An asparagine on a strand of the target, a bacterial DUF2190 family protein, lies at the heart of this site, with an aspartate close by on the same strand and hydrophobic side chains alongside. The binder is a nanobody, numbered sequentially along its chain. All structures and binding effects here are predicted by computation, and none is measured in a laboratory.

Target, possibly a single domain of the protein: MASGPAKFVQEGGSIDYTPGADVLVGAVVVQADLIGITQAPIKAGQLGSIAVTGVFDFNKAVGAGSAIPAGTLTYWDAAAQNATKNAAAGANKLIGKAVKATVDADTIVRVRLQQ

Starting nanobody: QVQLQESGGGLVQAGGSLRLSCAASGSSYGFGLMGWYRQAPGKEREFVAGIQRDETPFYADSVKGRFTISRDNAKNTVYLQMNSLKPEDTAVYYCAVRLPGVVLSGGGDPDDMDYWGQGTQVTVSS

Computed backbone of the complex, before any changes:
Amino acid sequence: MASGPAKFVQEGGSIDYTPGADVLVGAVVVQADLIGITQAPIKAGQLGSIAVTGVFDFNKAVGAGSAIPAGTLTYWDAAAQNATKNAAAGANKLIGKAVKATVDADTIVRVRLQQ
Amino acid sequence: QVQLQESGGGLVQAGGSLRLSCAASGSSYGFGLMGWYRQAPGKEREFVAGIQRDETPFYADSVKGRFTISRDNAKNTVYLQMNSLKPEDTAVYYCAVRLPGVVLSGGGDPDDMDYWGQGTQVTVSS
Repeated sequence: MASGPAKFVQEGGSIDYTPGADVLVGAVVVQADLIGITQAPIKAGQLGSIAVTGVFDFNKAVGAGSAIPAGTLTYWDAAAQNATKNAAAGANKLIGKAVKATVDADTIVRVRLQQ
Repeated sequence: QVQLQESGGGLVQAGGSLRLSCAASGSSYGFGLMGWYRQAPGKEREFVAGIQRDETPFYADSVKGRFTISRDNAKNTVYLQMNSLKPEDTAVYYCAVRLPGVVLSGGGDPDDMDYWGQGTQVTVSS
């Protein structure tokens, strides 16, 4: 059976990442439209990895209108460091979908990474 | 290493005021949610006030209108101005913070803060 133009490299649950500055664990890394999560500290210039699959709890804005229903497309507001249902016309990059409903008072939203 | 340093507790008469401060260090990206919790003797720890990185505050019903939370992101410091204090406000007050990004403490619980201070005693005499 002939193979196509693509070649398998790895399963892709995590990918290589070399930061330009020290990065703490649990950082949300934005690479254009890709969201990855550090699961260990990575020093500047050292090869590490970011998770690009999985279910994570993200900080969420609190207040009127901030509830994120289950299944809702959920975006990362890097300026506020919060997950939000507001895409802000592409300024907020897609994380994935919320896996549990939240109410306005919730400070956390659980999101499955899916870009 | 993240460290929290609380100050401003003490003894005050009912109707008086105190201002709590908590300086956080050890994160080059700063902090996300910052807040105050309290624990009176024989009671569970309860939420008092929180403030998001964009400075949007929120409060427990029992303190609304009397307490004001604020933060200085340049100093990574959160403040709690407590006015019209009542004897029922007597407790150990704890500062707590989350790191930006994902929540490290296991998620799901509204009280899931990443780091906690040692606490400062507030005593309101009648």

At the outset, the binder's CDR3 loop makes backbone hydrogen bonds with the target's Gly26, Asp57 and Asn59. CDR2 meets the target's Val62 and Gln81, while CDR1 touches its Val23 and Thr107. Each mutant is built on the current lead, the best design so far, and compared with it.

## Positions 53 and 54

How do leucine in place of Arg53 and asparagine in place of Asp54, both in CDR2, change binding? They boost predicted binding, and this mutant becomes the current lead.

Leu53 lies against the target's Gln81, as the arginine does, and Asn54 grazes Ala80 where the aspartate has no steady partner. Uncharged side chains may suit this uncharged patch, though neither swap is tested alone. The gain comes despite CDR3 losing contacts at Leu99 and Pro100.

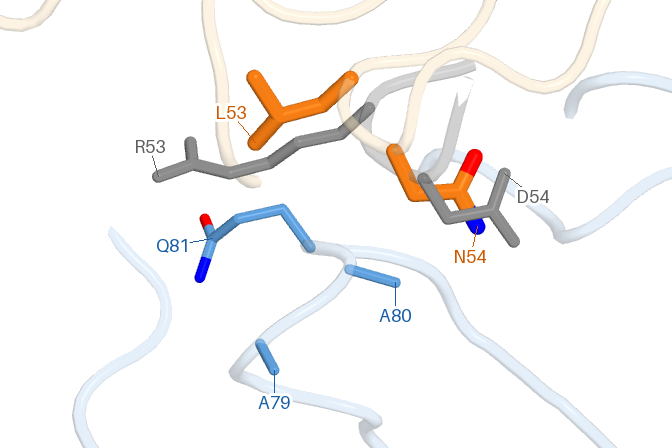
Leu53 and Asn54 near the target's Ala79, Ala80 and Gln81, with old side chains gray, new ones orange and target residues blue. Only one of the repeated predictions is pictured each time, with dashes for its possible hydrogen bonds; the text goes by what most predictions agree on, which may be fewer bonds.

## Positions 57 and 106

Would alanine in place of Pro57 in CDR2, with arginine in place of Gly106 in CDR3, be a step backward? No, the prediction is a step forward, and both swaps join the current lead.

The binder's position 57 has no steady target contact either way. Arg106, unlike the glycine, reaches the target, forming a salt bridge with Asp57 and resting on Ile108, although the like-charged Arg110 is near. That bridge is a plausible source of the gain, but the alanine could also help by altering its loop.

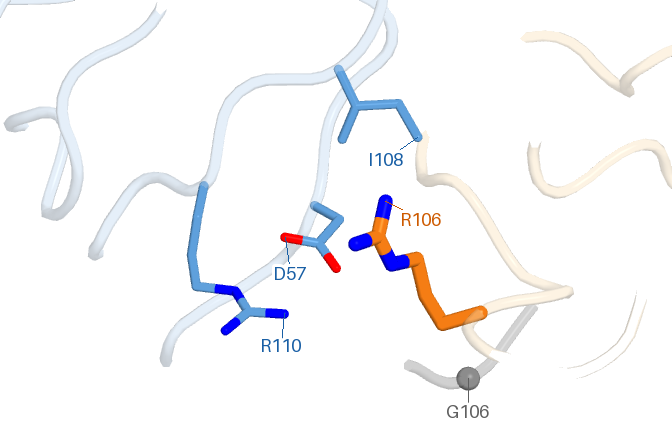
Arginine in place of Gly106, with the target's Asp57, Ile108 and Arg110.

## Positions 101 and 102

Do leucine in place of Gly101 and alanine in place of Val102 push affinity up or down? Down, in the prediction, so the current lead stays.

Leu101 touches the target's Leu24 and Gly26 but gives up the glycine's backbone hydrogen bonds to Asn59. Ala102 keeps its backbone bond to Gly26 yet no longer reaches Phe56. The binder's neighboring Val103 also loses its packing along the Asp57 to Asn59 strand. Added bulk at one position and lost bulk at the next seem to unseat this part of CDR3.

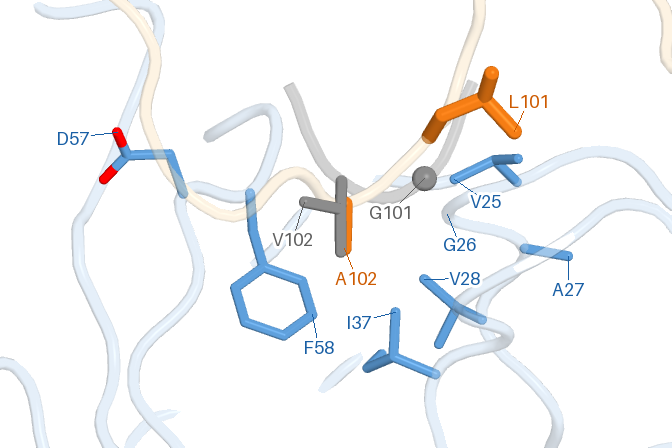
Leu101 and Ala102 with target residues including Gly26, Ile37, Asp57 and Phe58.

## Position 101

Is a mutant with arginine in place of Gly101 expected to keep, gain or lose binding? It is likely to lose a great deal, and the glycine stays.

The mutant cannot be placed reliably on the target, so its contacts are unknown. Glycine, having no side chain, probably lets CDR3 bend and draw close enough to bond with the target's Asn59. Both arginine and leucine would hinder that.

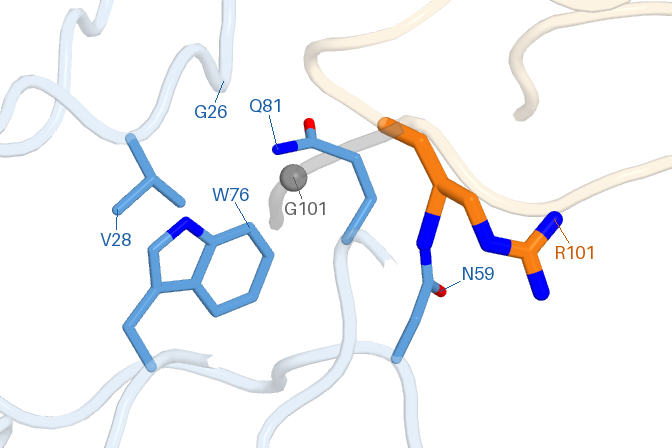
Arginine in place of Gly101, near the target's Gly26, Asn59, Trp76 and Gln81.

## Positions 54 and 103

Suppose the binder has leucine in place of Asn54 and lysine in place of Val103: what happens to binding? It is predicted to weaken sharply, and neither swap is kept.

No dependable bound structure emerges. In the current lead, Asn54 touches the target's Ala80, while Val103 pairs its backbone with Asp57 and nestles against Phe58, Asn59 and Ile108. A long, charged lysine seems ill suited to a spot held by a compact, strand-favoring valine, though the leucine may share the blame.

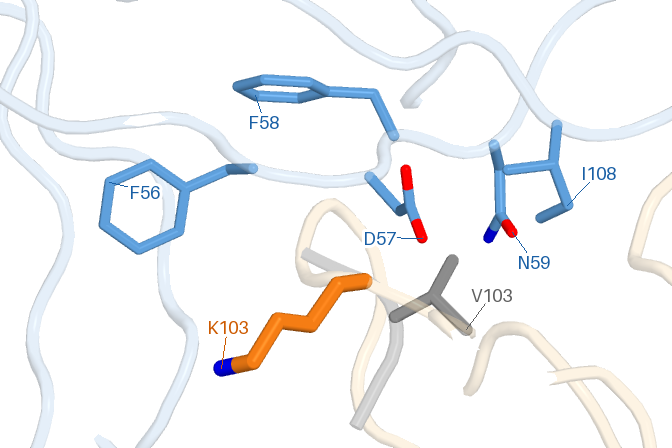
Lysine in place of Val103, beside the target's Asp57, Phe58, Asn59 and Ile108.

## Positions 52 and 98

Do asparagine in place of Gln52 and lysine in place of Arg98 improve complementarity with the target? No, predicted binding is far worse, and the current lead stands.

Both swaps look conservative, yet the modelled complex becomes uncertain. Gln52 in CDR2 hydrogen-bonds to the backbone of the target's Lys60 and Val62, and asparagine is a carbon shorter. Arg98 in CDR3 bonds to the target's Asn59 and Thr107, a span that lysine's single amino group may not cover. Either change could be responsible.

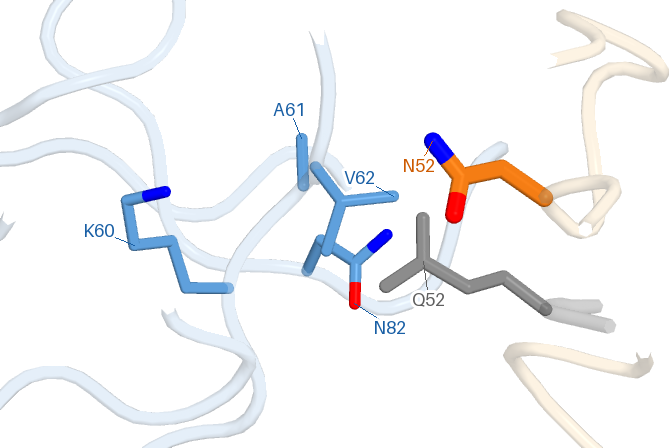
Asparagine in place of Gln52, near the target's Lys60, Ala61, Val62 and Asn82.

## Positions 29 and 98

What do isoleucine in place of Tyr29 and tyrosine in place of Arg98 do to binding? They erode it severely in the prediction, and both are set aside.

The mutant has no trustworthy position on the target. Isoleucine removes the CDR1 ring that rests on the target's Leu24. Tyrosine, like lysine, lacks the branched guanidinium tip with which Arg98 can bond to both Asn59 and Thr107. That points toward a need for arginine, but each replacement comes with a second swap.

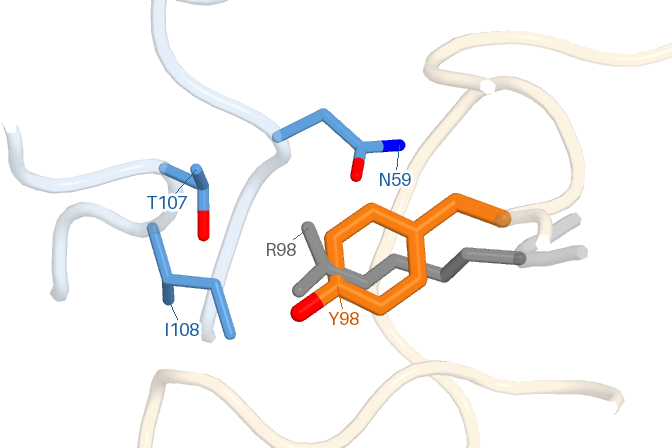
Tyrosine in place of Arg98, with the target's Asn59, Thr107 and Ile108.

## Position 102

Would leucine in place of Val102 set the binder back? Yes, computed binding worsens greatly, so valine remains.

The contacts do not explain it. Leu102 keeps the backbone bond to the target's Gly26 and touches Ile37, Phe56 and Phe58, just as valine does. Perhaps this hydrophobic hollow fits valine's size and branching closely, so that a longer side chain sits under strain.

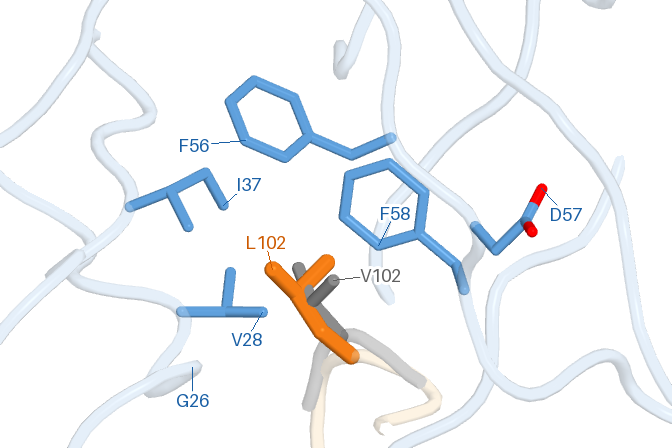
Leucine in place of Val102, among the target's Gly26, Ile37, Phe56 and Phe58.

## Position 100

Which way does aspartate in place of Pro100 move affinity? Far down, by prediction, and the swap is dropped.

Pro100 leans on the target's Gln81, whereas the mutant settles into no clear binding arrangement. Proline's ring restricts the backbone and may shape CDR3 just ahead of Gly101. Aspartate removes that restraint and brings a charge to a neutral partner.

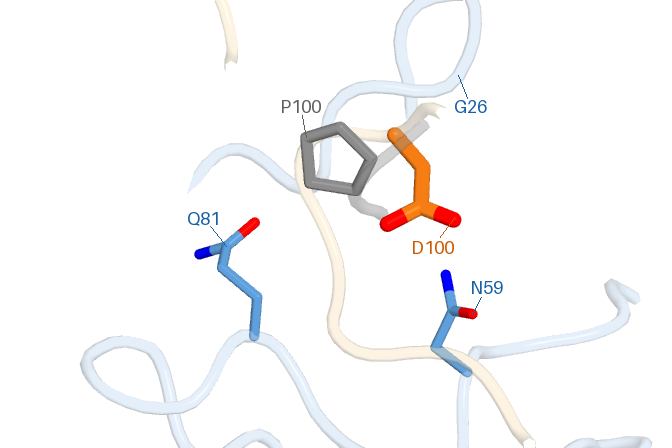
Aspartate in place of Pro100, laid onto the current lead's pose near the target's Gly26, Asn59 and Gln81.

## A ring at position 100

Should tyrosine in place of Pro100 keep, gain or lose binding? It is expected to lose heavily, leaving the current lead unchanged.

Here too the docking is unreliable, so nothing shows whether the aromatic ring takes over proline's contact with the target's Gln81. Since a small charged residue and a large neutral one both fare badly, the loss of proline's backbone shape is a likelier common cause than charge.

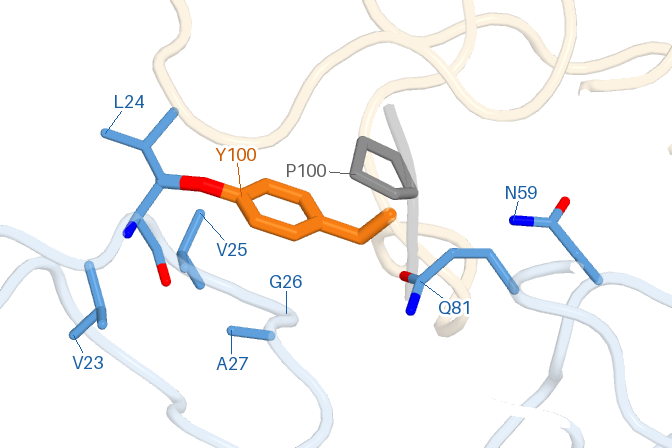
Tyrosine in place of Pro100, near the target's Leu24, Gly26, Asn59 and Gln81.

## Position 99

What if the binder carries valine in place of Leu99? Its modelled binding weakens greatly, and leucine is retained.

Val99 preserves the backbone hydrogen bond to the target's Asn59, and the only contact lost is between the binder's Val103 and the target's Phe58. That hardly accounts for so large a drop. Leucine may support the shape of CDR3 in a way that valine, branched nearer the backbone, cannot.

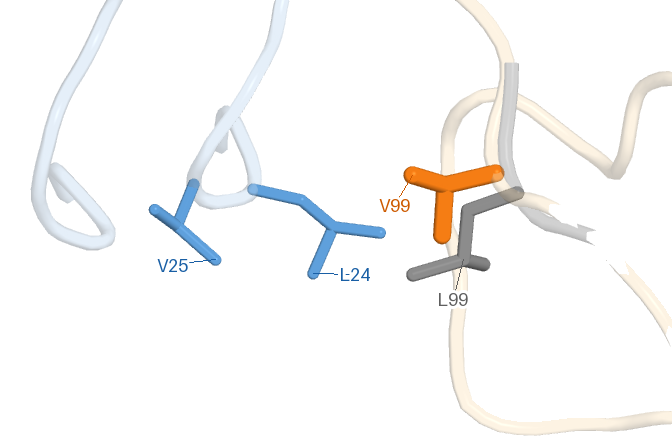
Valine in place of Leu99, with the target's Leu24 and Val25.

## Position 52

Does serine in place of Gln52 improve the fit at the interface? No, predicted binding is much worse, so glutamine stays.

The model can no longer seat the binder with any certainty. Serine can form hydrogen bonds, but it is probably too short to reach the backbone of the target's Lys60 and Val62. This single swap shows that the position matters by itself, and insufficient reach would fit the asparagine mutant too.

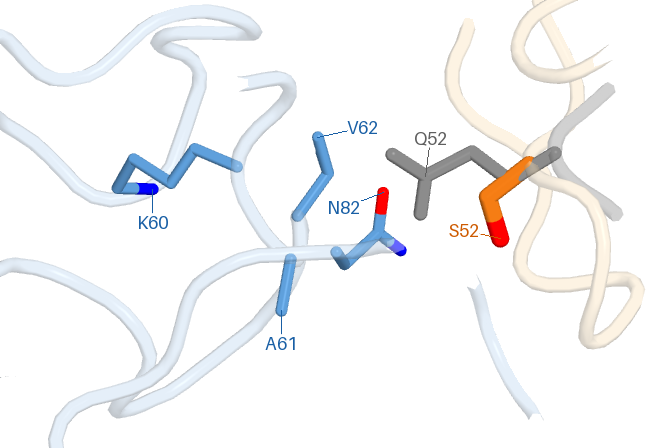
Serine in place of Gln52, near the target's Lys60, Ala61, Val62 and Asn82.

## Positions 100 and 112

How is binding affected by glutamine in place of Pro100 and methionine in place of Asp112, both in CDR3? It is predicted to erode, and neither swap is adopted.

Gln100 still touches the target's Gln81, and Met112 touches Ile108 as the aspartate does, so the contacts offer no explanation. Losing proline may again cost the loop some shape. The drop is milder than with aspartate or tyrosine at 100, but the two swaps' shares cannot be separated.

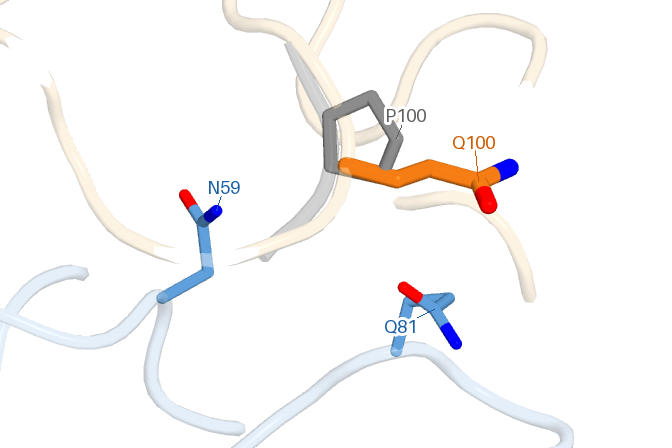
Glutamine in place of Pro100, with the target's Asn59 and Gln81.

## Positions 101 and 106

Would aspartate in place of Gly101, with lysine in place of Arg106, be a step backward? Yes, a large one in predicted binding, and the current lead holds.

No credible complex is found. Lysine keeps the positive charge that Arg106 offers the target's Asp57, while aspartate adds a side chain where glycine bonds to Asn59. Position 101 is the stronger suspect, since leucine, arginine and aspartate differ widely and all appear in poorer mutants.

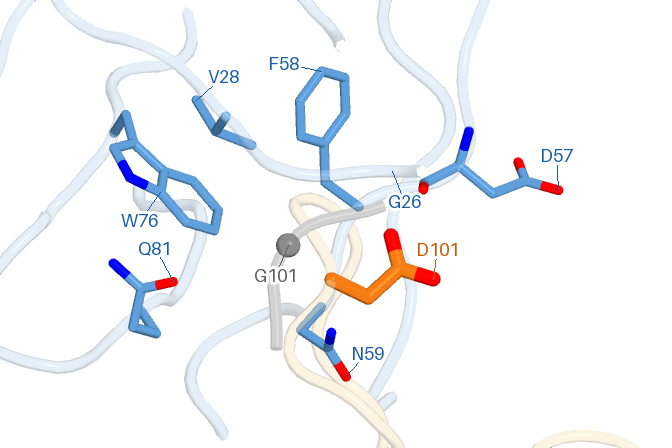
Aspartate in place of Gly101, laid onto the current lead's pose near the target's Gly26, Asn59, Trp76 and Gln81.

## Position 112

Does arginine in place of Asp112 raise or lower affinity? It raises predicted affinity, and this mutant becomes the current lead.

Arg112 keeps the contact with the target's Ile108 and adds a salt bridge to Asp57. Reversing the charge near that acidic residue apparently outweighs the closeness of the target's Arg110. Elsewhere, the binder's Tyr29 gains contact with Asp22 and Val23, while Leu99 loses its backbone bond to Asn59.

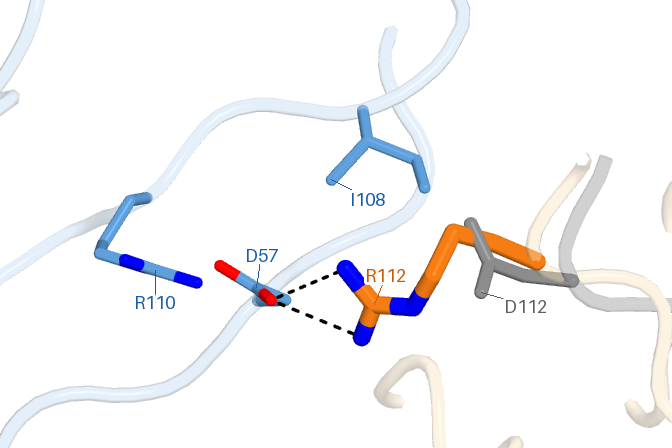
Arginine in place of Asp112, with the target's Asp57, Ile108 and Arg110.

## Positions 102 and 112

With glutamate in place of Val102 and valine in place of Arg112, is binding likely to be kept, gained or lost? Much of it is predicted to be lost, and both swaps are discarded.

The binder's placement becomes doubtful. Glutamate would push a charge into the hollow lined by the target's Ile37 and Phe58, and Val112 cannot form the salt bridge with Asp57. Both changes plausibly hurt.

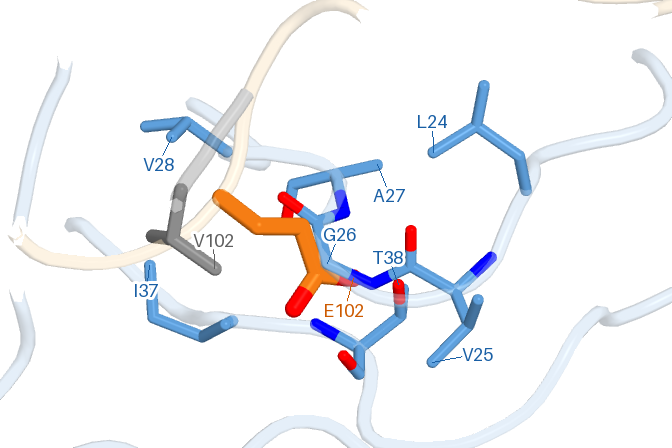
Glutamate in place of Val102, laid onto the current lead's pose near the target's Val25, Gly26, Val28 and Ile37.

## What the target wants

The best design overall carries Leu53, Asn54, Ala57, Arg106 and Arg112. It is predicted to bind far better than the starting nanobody, and its interface is modelled with confidence.

Final nanobody: QVQLQESGGGLVQAGGSLRLSCAASGSSYGFGLMGWYRQAPGKEREFVAGIQLNETAFYADSVKGRFTISRDNAKNTVYLQMNSLKPEDTAVYYCAVRLPGVVLSRGGDPDRMDYWGQGTQVTVSS

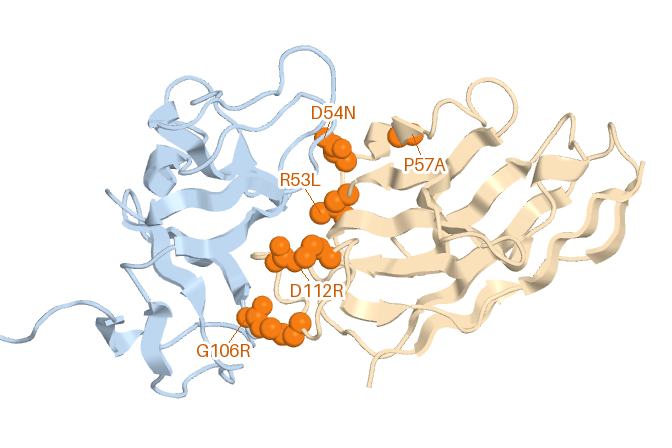
The final complex, with the target pale blue, the binder pale orange and side chains that differ from the start as orange spheres.

The predictions favor a CDR3 whose backbone bonds to the target's Gly26, Asp57 and Asn59, with leucine at 99, proline at 100 and glycine at 101. Compact valines at 102 and 103 suit the hydrophobic surface of the target's Ile37, Phe58 and Ile108. Polar anchors with enough reach are also favored: Gln52 for the target's backbone at Lys60 and Val62, and probably Arg98 for Asn59 and Thr107.

Around this core, the predictions favor uncharged residues at 53 and 54, facing the target's Ala80 and Gln81, and a positive charge facing its Asp57. In the final model Arg112 supplies that salt bridge, and Arg106 is no longer among the steady contacts. The changes to avoid are any side chain at 101, a charge or a change of size at 102, a charge at 103, a shorter residue at 52 or 99, and removal of the proline at 100, though several of these are seen only in paired swaps.